# Reshaping a nanobody against a phage tail protein

The starting design is a 126-residue nanobody, modelled against a phage tail protein from Pseudomonas protegens. All structures and binding outcomes here are computed predictions, not measurements.

Target: MADRYYLEVAEDSRVLFRFDNVVNRGSIPDSAKPVSPEVFAKTLERREGVPYLLEDGSIEFKLLSGMTPDERQARMERAWRDNELLRTGGLRDRHRDEAEIGIASTLSDDQYSELLGYIQALRAWPQSEYFPLIEHRPAPPFWLAEQTQ

Starting design: QVQLQESGGGLVQAGGSLTLSCAVSGLTSGILNVGWFRQAPGKEREFVAAILWDGSRTYYTDSVKGRFTISRDNAKNTVFLQMNSLKPEDTAVYYCAAIESGSYNGLYNPDSYDYWGQGTQVTVSS

Numbering is sequential along each chain, without an antibody scheme. The nanobody sits mainly on its third binding loop, CDR3, which spans the target's Leu16–Phe19 strand and the helical surface around its Arg78 and Leu86. CDR2 reaches the target's Glu8 and Phe17, and CDR1 touches its Leu64, Arg75 and Phe17. Each variant is made from and compared with the reference, the best design so far.

## Serine in place of Arg57, phenylalanine in place of Tyr59, alanine in place of Asp111

What do these changes across CDR2 and CDR3 do?

Prediction: The effect is negative. In the reference, Arg57 forms a salt bridge and Tyr59 a hydrogen bond with the target's Glu8, while Asp111 pairs with the target's Arg123. The variant drops all three polar groups and has no reliable pose, so their separate costs are unknown.

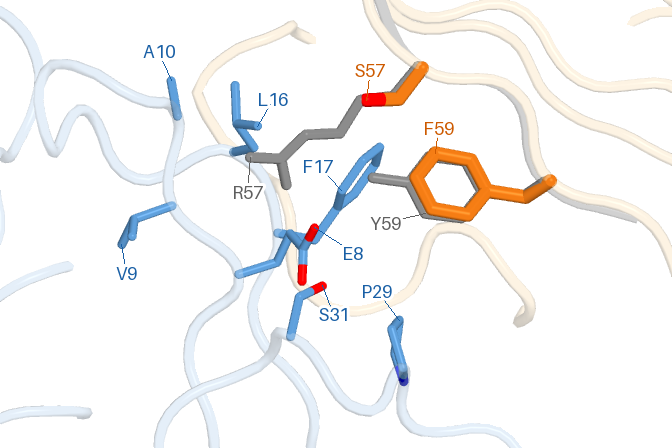
Ser57 and Phe59 (orange) replace the old side chains (gray) near the target's Glu8 and Phe17 (blue), with the variant laid onto the earlier pose. These views use one predicted model apiece and draw its polar contacts as dashes; some don't hold up in repeat predictions, and the text doesn't count them.

## Phenylalanine in place of Ser112

How does an aromatic ring fare late in CDR3?

Prediction: It stabilizes the modelled complex and joins the reference. Ser112 has no lasting contact, whereas Phe112 lies against the target's Asp82, Leu85 and Leu86, probably burying greasy helical surface. The binder's Tyr104 leaves that patch, and its Asp111 gains a salt bridge to the target's Arg92.

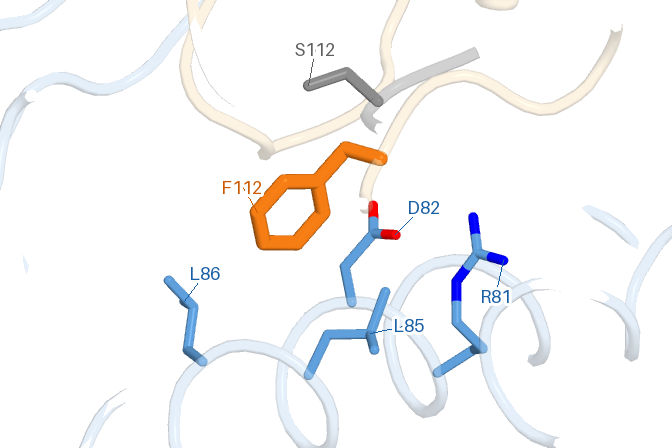
Phenylalanine in place of Ser112, beside the target's Asp82, Leu85 and Leu86.

## Arginine in place of Tyr104, lysine in place of Pro110, alanine in place of Tyr115

What follows from these three CDR3 changes?

Prediction: The calculation strongly disfavors them. Tyr104 now rests on the target's Arg18, Tyr115 only grazes the target, and Pro110 makes no consistent contact. The variant cannot be placed with confidence. Added positive charge near the target's arginines may contribute, but no change is isolated.

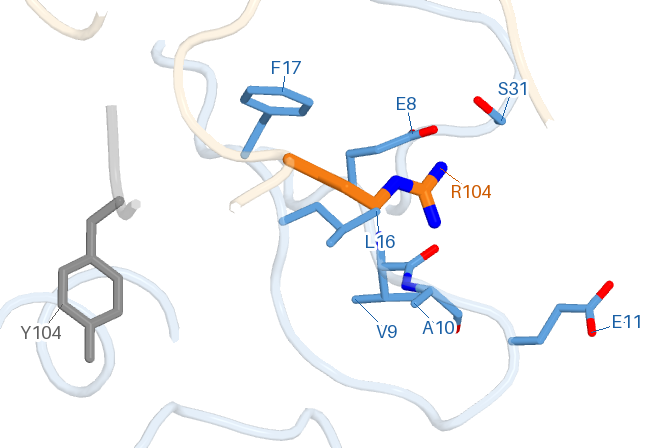
Arginine in place of Tyr104, laid onto the earlier pose, with the target's Glu8, Leu16 and Phe17.

## Glutamate in place of Asp111

What does a longer acid do in CDR3?

Prediction: The variant underperforms badly in silico. Asp111 bridges the target's Arg92 and Arg123, while Glu111 yields no dependable pose. Since the charge is kept, the extra carbon may misplace the acid or disturb the loop.

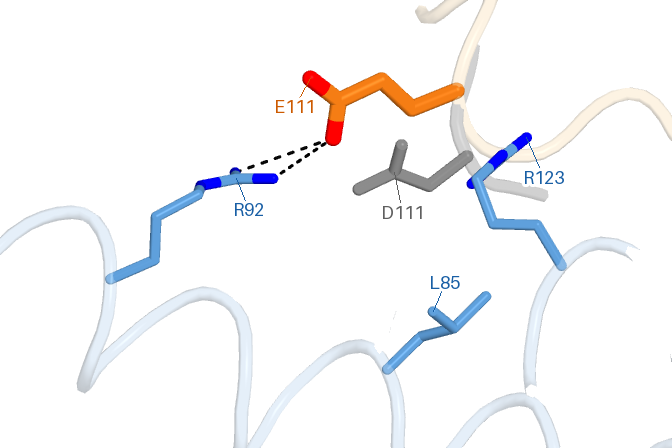
Glutamate in place of Asp111, near the target's Arg92 and Arg123.

## Glutamine in place of Asp111

And a neutral amide at that position?

Prediction: Binding is much less likely, by the model, and the pose is uncertain. Glutamine cannot form salt bridges with the target's two arginines. Alongside the glutamate result, this suggests that charge alone is insufficient and aspartate's short reach matters.

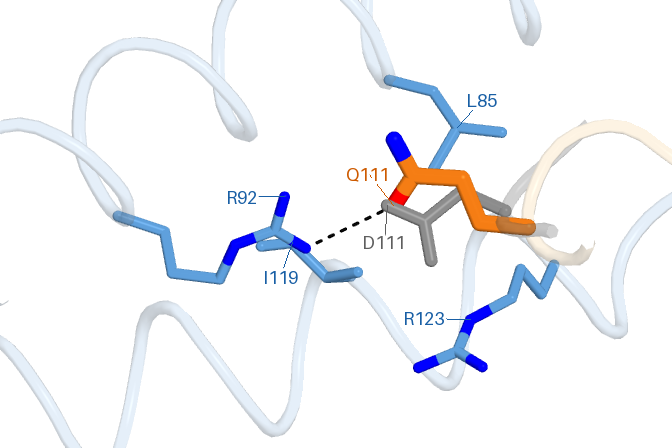
Glutamine in place of Asp111, near the target's Leu85, Arg92 and Arg123.

## Leucine in place of Tyr108

How does an aliphatic side chain fare in mid-CDR3?

Prediction: It destabilizes the modelled complex. Tyr108 lies against the target's Phe19 and Ser27 and hydrogen-bonds to the Ser27 backbone. Leucine leaves the pose unresolved, perhaps because it offers neither a flat ring nor a hydroxyl.

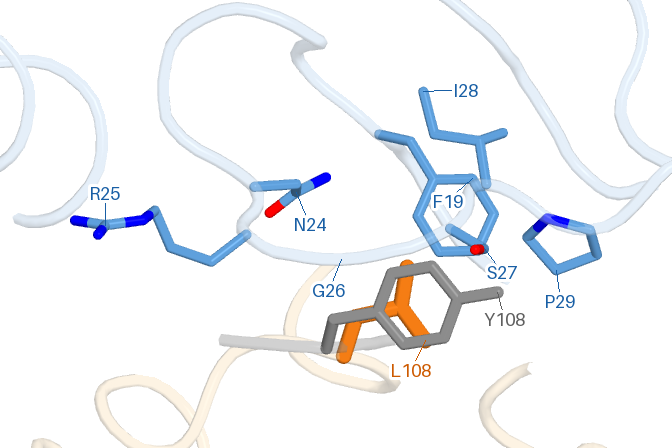
Leucine in place of Tyr108, beside the target's Phe19 and Ser27.

## Serine in place of Gly106, leucine in place of Asn109, arginine in place of Pro110

What happens when this stretch of CDR3 is altered?

Prediction: The variant underperforms in silico, and no convincing pose emerges. Gly106 only brushes the target's Phe17 and Arg18, and the other two residues have no regular partner. Contacts therefore do not explain the result; loop shape might.

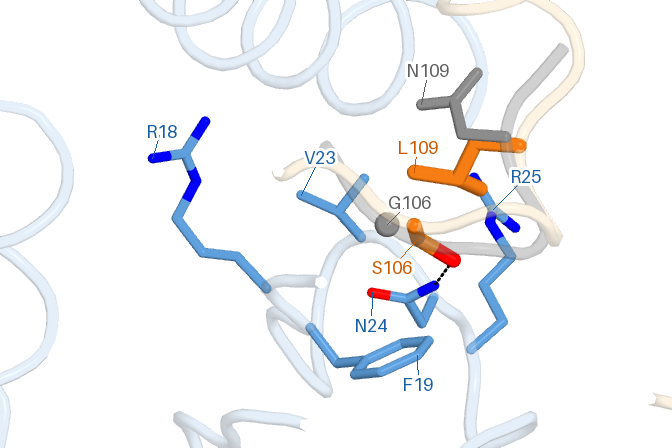
Ser106 and Leu109 replace glycine and asparagine near the target's Arg18, Phe19 and Asn24.

## Tryptophan in place of Tyr59, glutamate in place of Tyr104, histidine in place of Tyr108

What comes of exchanging three tyrosines in CDR2 and CDR3?

Prediction: The effect is strongly negative, with no trustworthy pose. In the reference these tyrosines meet the target's Glu8 and Pro29, its Arg18, and its Phe19 and Ser27, respectively. Two hydrogen bonds and several ring contacts are at stake, and the loss cannot be apportioned.

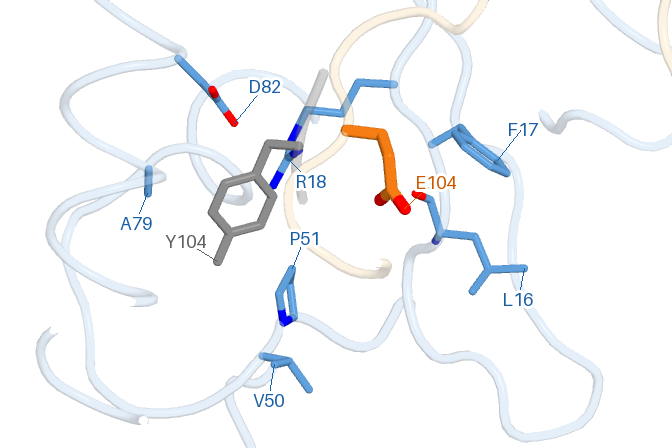
Glutamate in place of Tyr104, near the target's Arg18, Val50 and Pro51.

## Glutamine in place of Pro110

What does this CDR3 change do alone?

Prediction: The calculation disfavors it and settles on no clear pose. Pro110 has no persistent contact to lose. Proline restricts the backbone, so it may hold its neighbors in position, which would fit the lysine and arginine variants too.

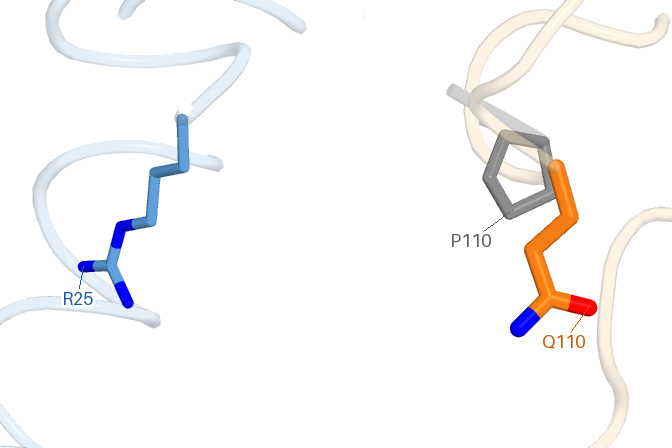
Glutamine in place of Pro110, with the target's Arg25.

## Glutamate in place of Tyr108

How does an acid fare at this CDR3 position?

Prediction: It greatly destabilizes the modelled complex, leaving the placement in doubt. Tyrosine's ring covers the target's Phe19 and Ser27. A flexible, charged side chain probably fits that uncharged surface poorly and is costly to bury.

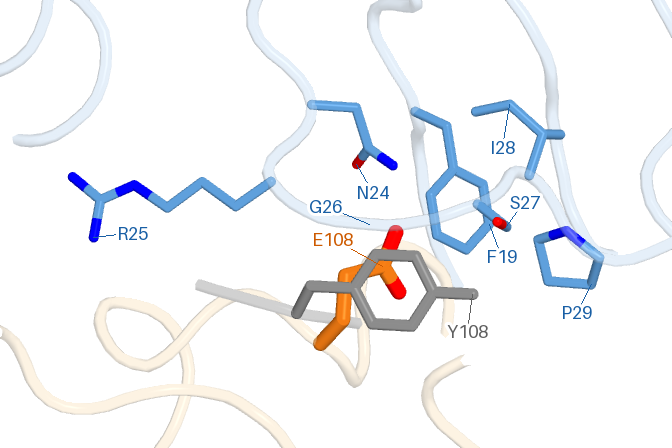
Glutamate in place of Tyr108, laid onto the earlier pose beside the target's Phe19 and Ser27.

## Asparagine in place of Phe112

What does a small polar residue do here in CDR3?

Prediction: The variant is far less likely to bind, by the model, and lacks a credible pose. Phe112 covers the target's Leu85 and Leu86. Asparagine, like the original serine, probably supplies too little nonpolar surface for them.

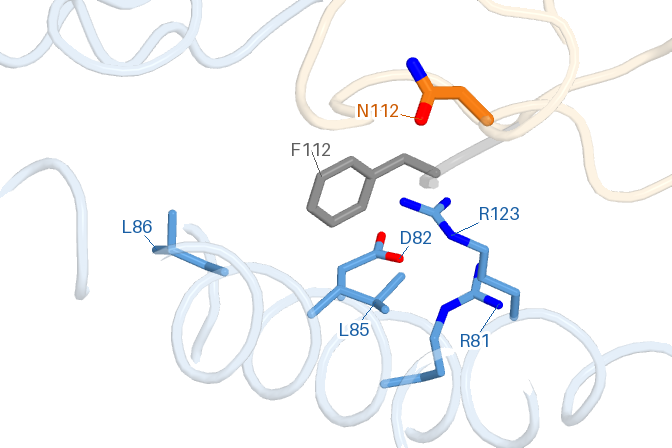
Asparagine in place of Phe112, beside the target's Asp82, Leu85 and Leu86.

## Asparagine in place of Ser29, leucine in place of Ile99, tryptophan in place of Gly102

What do these CDR1 and CDR3 changes bring?

Prediction: The variant outperforms in silico and becomes the reference. Positions 29 and 99 still only skim the target's Glu71 and Phe17. Where glycine made little contact, Trp102 rests on the target's Leu64, Met67 and Arg75, whose long side chains suit a broad ring. This is a plausible source of the gain, though not isolated. The binder's Glu100 loses its salt bridge to the target's Arg78.

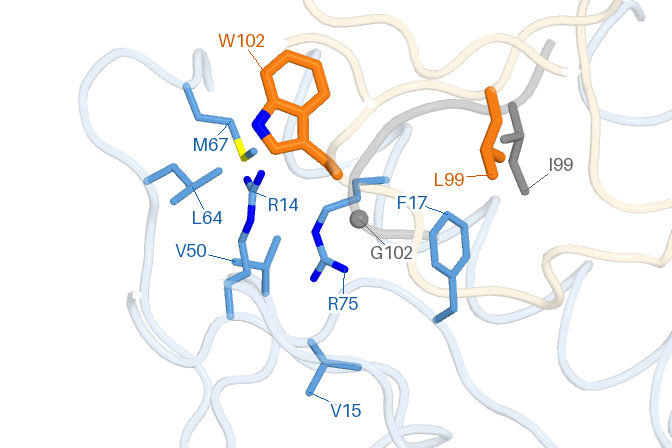
Trp102 and Leu99 replace glycine and isoleucine near the target's Phe17, Leu64, Met67 and Arg75.

## Arginine in place of Tyr108

How does a positive charge fare at this CDR3 site?

Prediction: The effect is sharply negative, and the model finds no secure pose. Tyr108 now touches the target's Phe19, Asn24, Gly26 and Ser27. With both charges and leucine disfavored, the site appears to prefer tyrosine's ring and hydroxyl together.

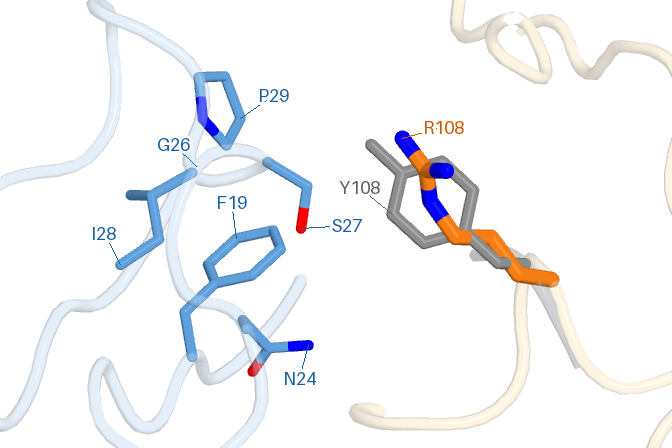
Arginine in place of Tyr108, near the target's Phe19, Asn24 and Ser27.

## Tyrosine in place of Trp102, glycine in place of Asn105, tryptophan in place of Tyr108

What happens with two ring swaps and a glycine in CDR3?

Prediction: The calculation heavily disfavors the combination, and its pose is unreliable. The ring facing the target's Leu64 and Met67 shrinks, the one facing its Ser27 grows, and the asparagine that hydrogen-bonds to its Arg18 disappears. Any of these could contribute.

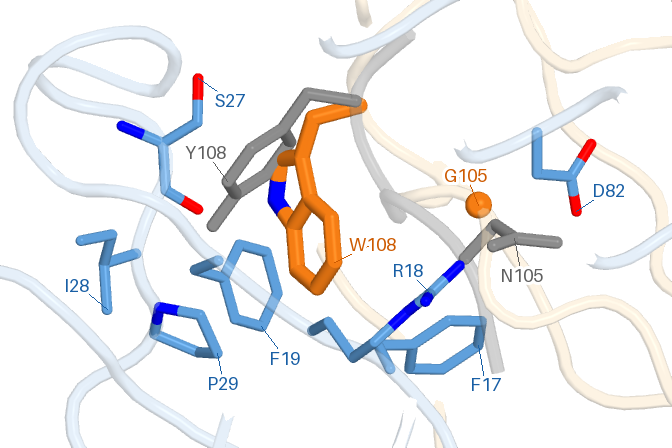
Trp108 and Gly105 replace tyrosine and asparagine near the target's Arg18, Phe19 and Ser27.

## Tyrosine in place of Gly106

What does a large ring do in the middle of CDR3?

Prediction: The effect is positive, and the change is carried forward. Glycine hardly meets the target, but Tyr106 nestles against its Arg18, Phe19, Phe40 and Leu86. The ring likely fills a mostly hydrophobic space that glycine or serine would leave open. The binder's Tyr104 also gains contacts with the target's Leu16 and Arg75.

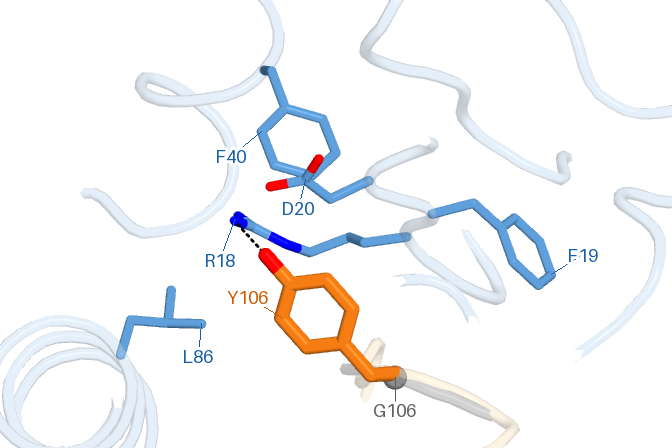
Tyrosine in place of Gly106, among the target's Arg18, Phe19, Phe40 and Leu86.

## Leucine in place of Asn29, leucine in place of Asn33, serine in place of Asn105

What comes of replacing three asparagines in CDR1 and CDR3?

Prediction: Binding is more likely, by the model, and all three enter the reference. Leu29 makes no lasting contact. Leu33, unlike the asparagine in the preceding reference, presses on the target's Phe17, as Leu99 now does. Ser105 keeps a backbone hydrogen bond to the target's Arg18 and adds one to its Leu16, although CDR2 loses some packing. Better coverage of this strand may explain the shared gain.

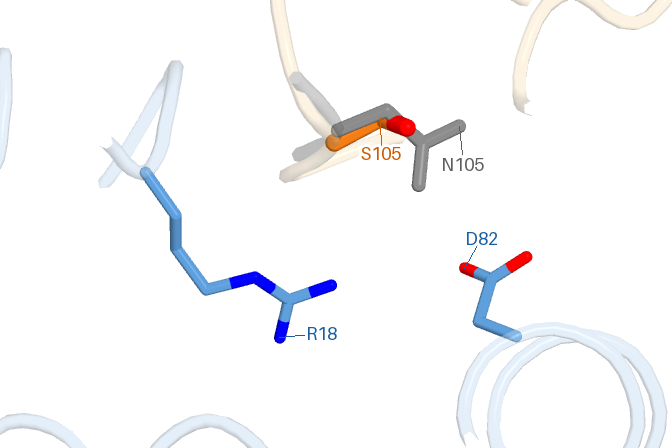
Serine in place of Asn105, with the target's Arg18 and Asp82.

## Asparagine in place of Leu107

How does a polar residue of similar size fare in CDR3?

Prediction: It underperforms in silico. Leu107 lies on the target's Phe17 and Phe19. Asn107 keeps the Phe19 contact and hydrogen-bonds to the target's backbone at Arg18 and Asp20, but leaves Phe17, as do the binder's Leu52 and Leu99. The new bonds apparently do not repay the lost hydrophobic packing.

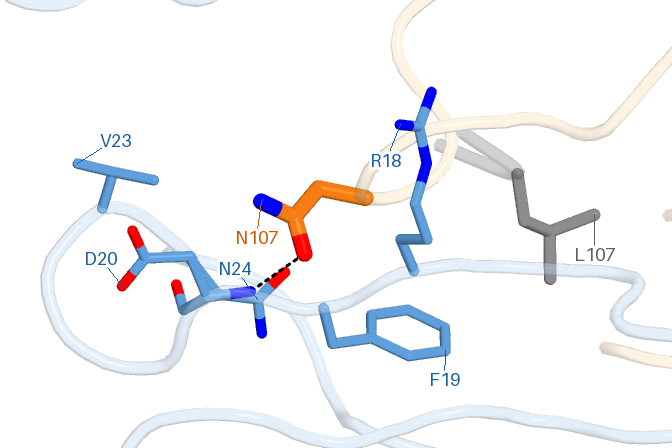
Asparagine in place of Leu107 near the target's Arg18, Phe19 and Asp20, with the old binder laid onto the new pose.

## Valine in place of Ser101, glycine in place of Tyr108, tryptophan in place of Asp111

What is the combined effect of these CDR3 changes?

Prediction: They destabilize the modelled complex. Val101 keeps the backbone hydrogen bond to the target's Arg14, while Gly108 gives up tyrosine's contacts. Trp111 spreads over the target's Leu85, Gly89, Arg92, Ile119 and Arg123 but forfeits both salt bridges. Together, the losses seem to outweigh the added packing.

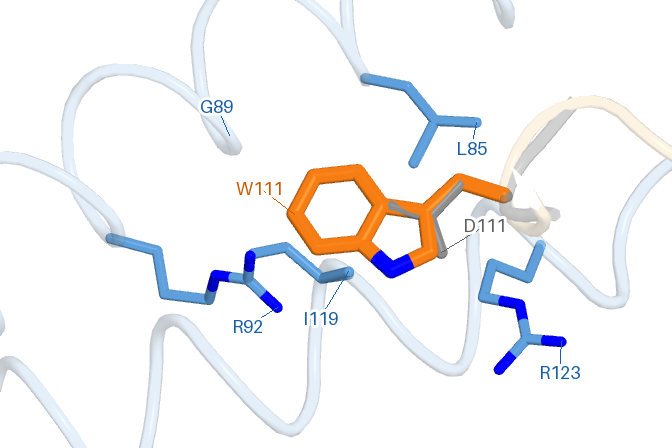
Tryptophan in place of Asp111, among the target's Leu85, Arg92, Ile119 and Arg123.

## The resulting design

The best design overall carries Leu29, Leu33, Leu99, Trp102, Ser105, Tyr106 and Phe112. Its interface is confidently modelled, and the calculation favors it far above the start.

Final design: QVQLQESGGGLVQAGGSLTLSCAVSGLTLGILLVGWFRQAPGKEREFVAAILWDGSRTYYTDSVKGRFTISRDNAKNTVFLQMNSLKPEDTAVYYCAALESWSYSYLYNPDFYDYWGQGTQVTVSS

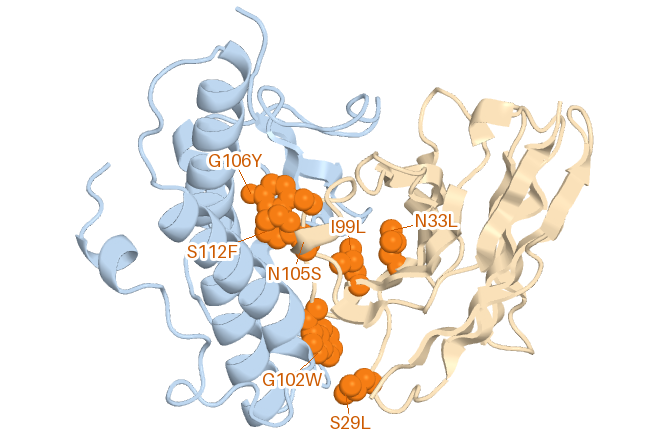
The whole final complex, with the target pale blue, the binder pale orange and the side chains that differ from the start as orange spheres.

## What does this target want from a binder?

The predictions favor large CDR3 rings on hydrophobic patches: Phe112 on the target's Leu85 and Leu86, Tyr106 against its Phe40 and Leu86, and, with less direct evidence, Trp102 on its Leu64 and Met67. They also favor nonpolar cover for the target's Phe17, supplied by the binder's Leu33, Leu52, Leu99 and Leu107, beside backbone pairing through Ser105.

The favored polar contacts are specific: the short acid Asp111 between the target's Arg92 and Arg123, and Tyr108 against its Phe19 and Ser27. Pro110 seems to support the loop. The binder's Arg57, Tyr59 and Tyr104 also carry the interface, though they are only varied in combinations.

The calculations argue against lengthening or neutralizing Asp111, replacing Tyr108 or Pro110, and putting small polar side chains at 107 or 112, even where they add hydrogen bonds.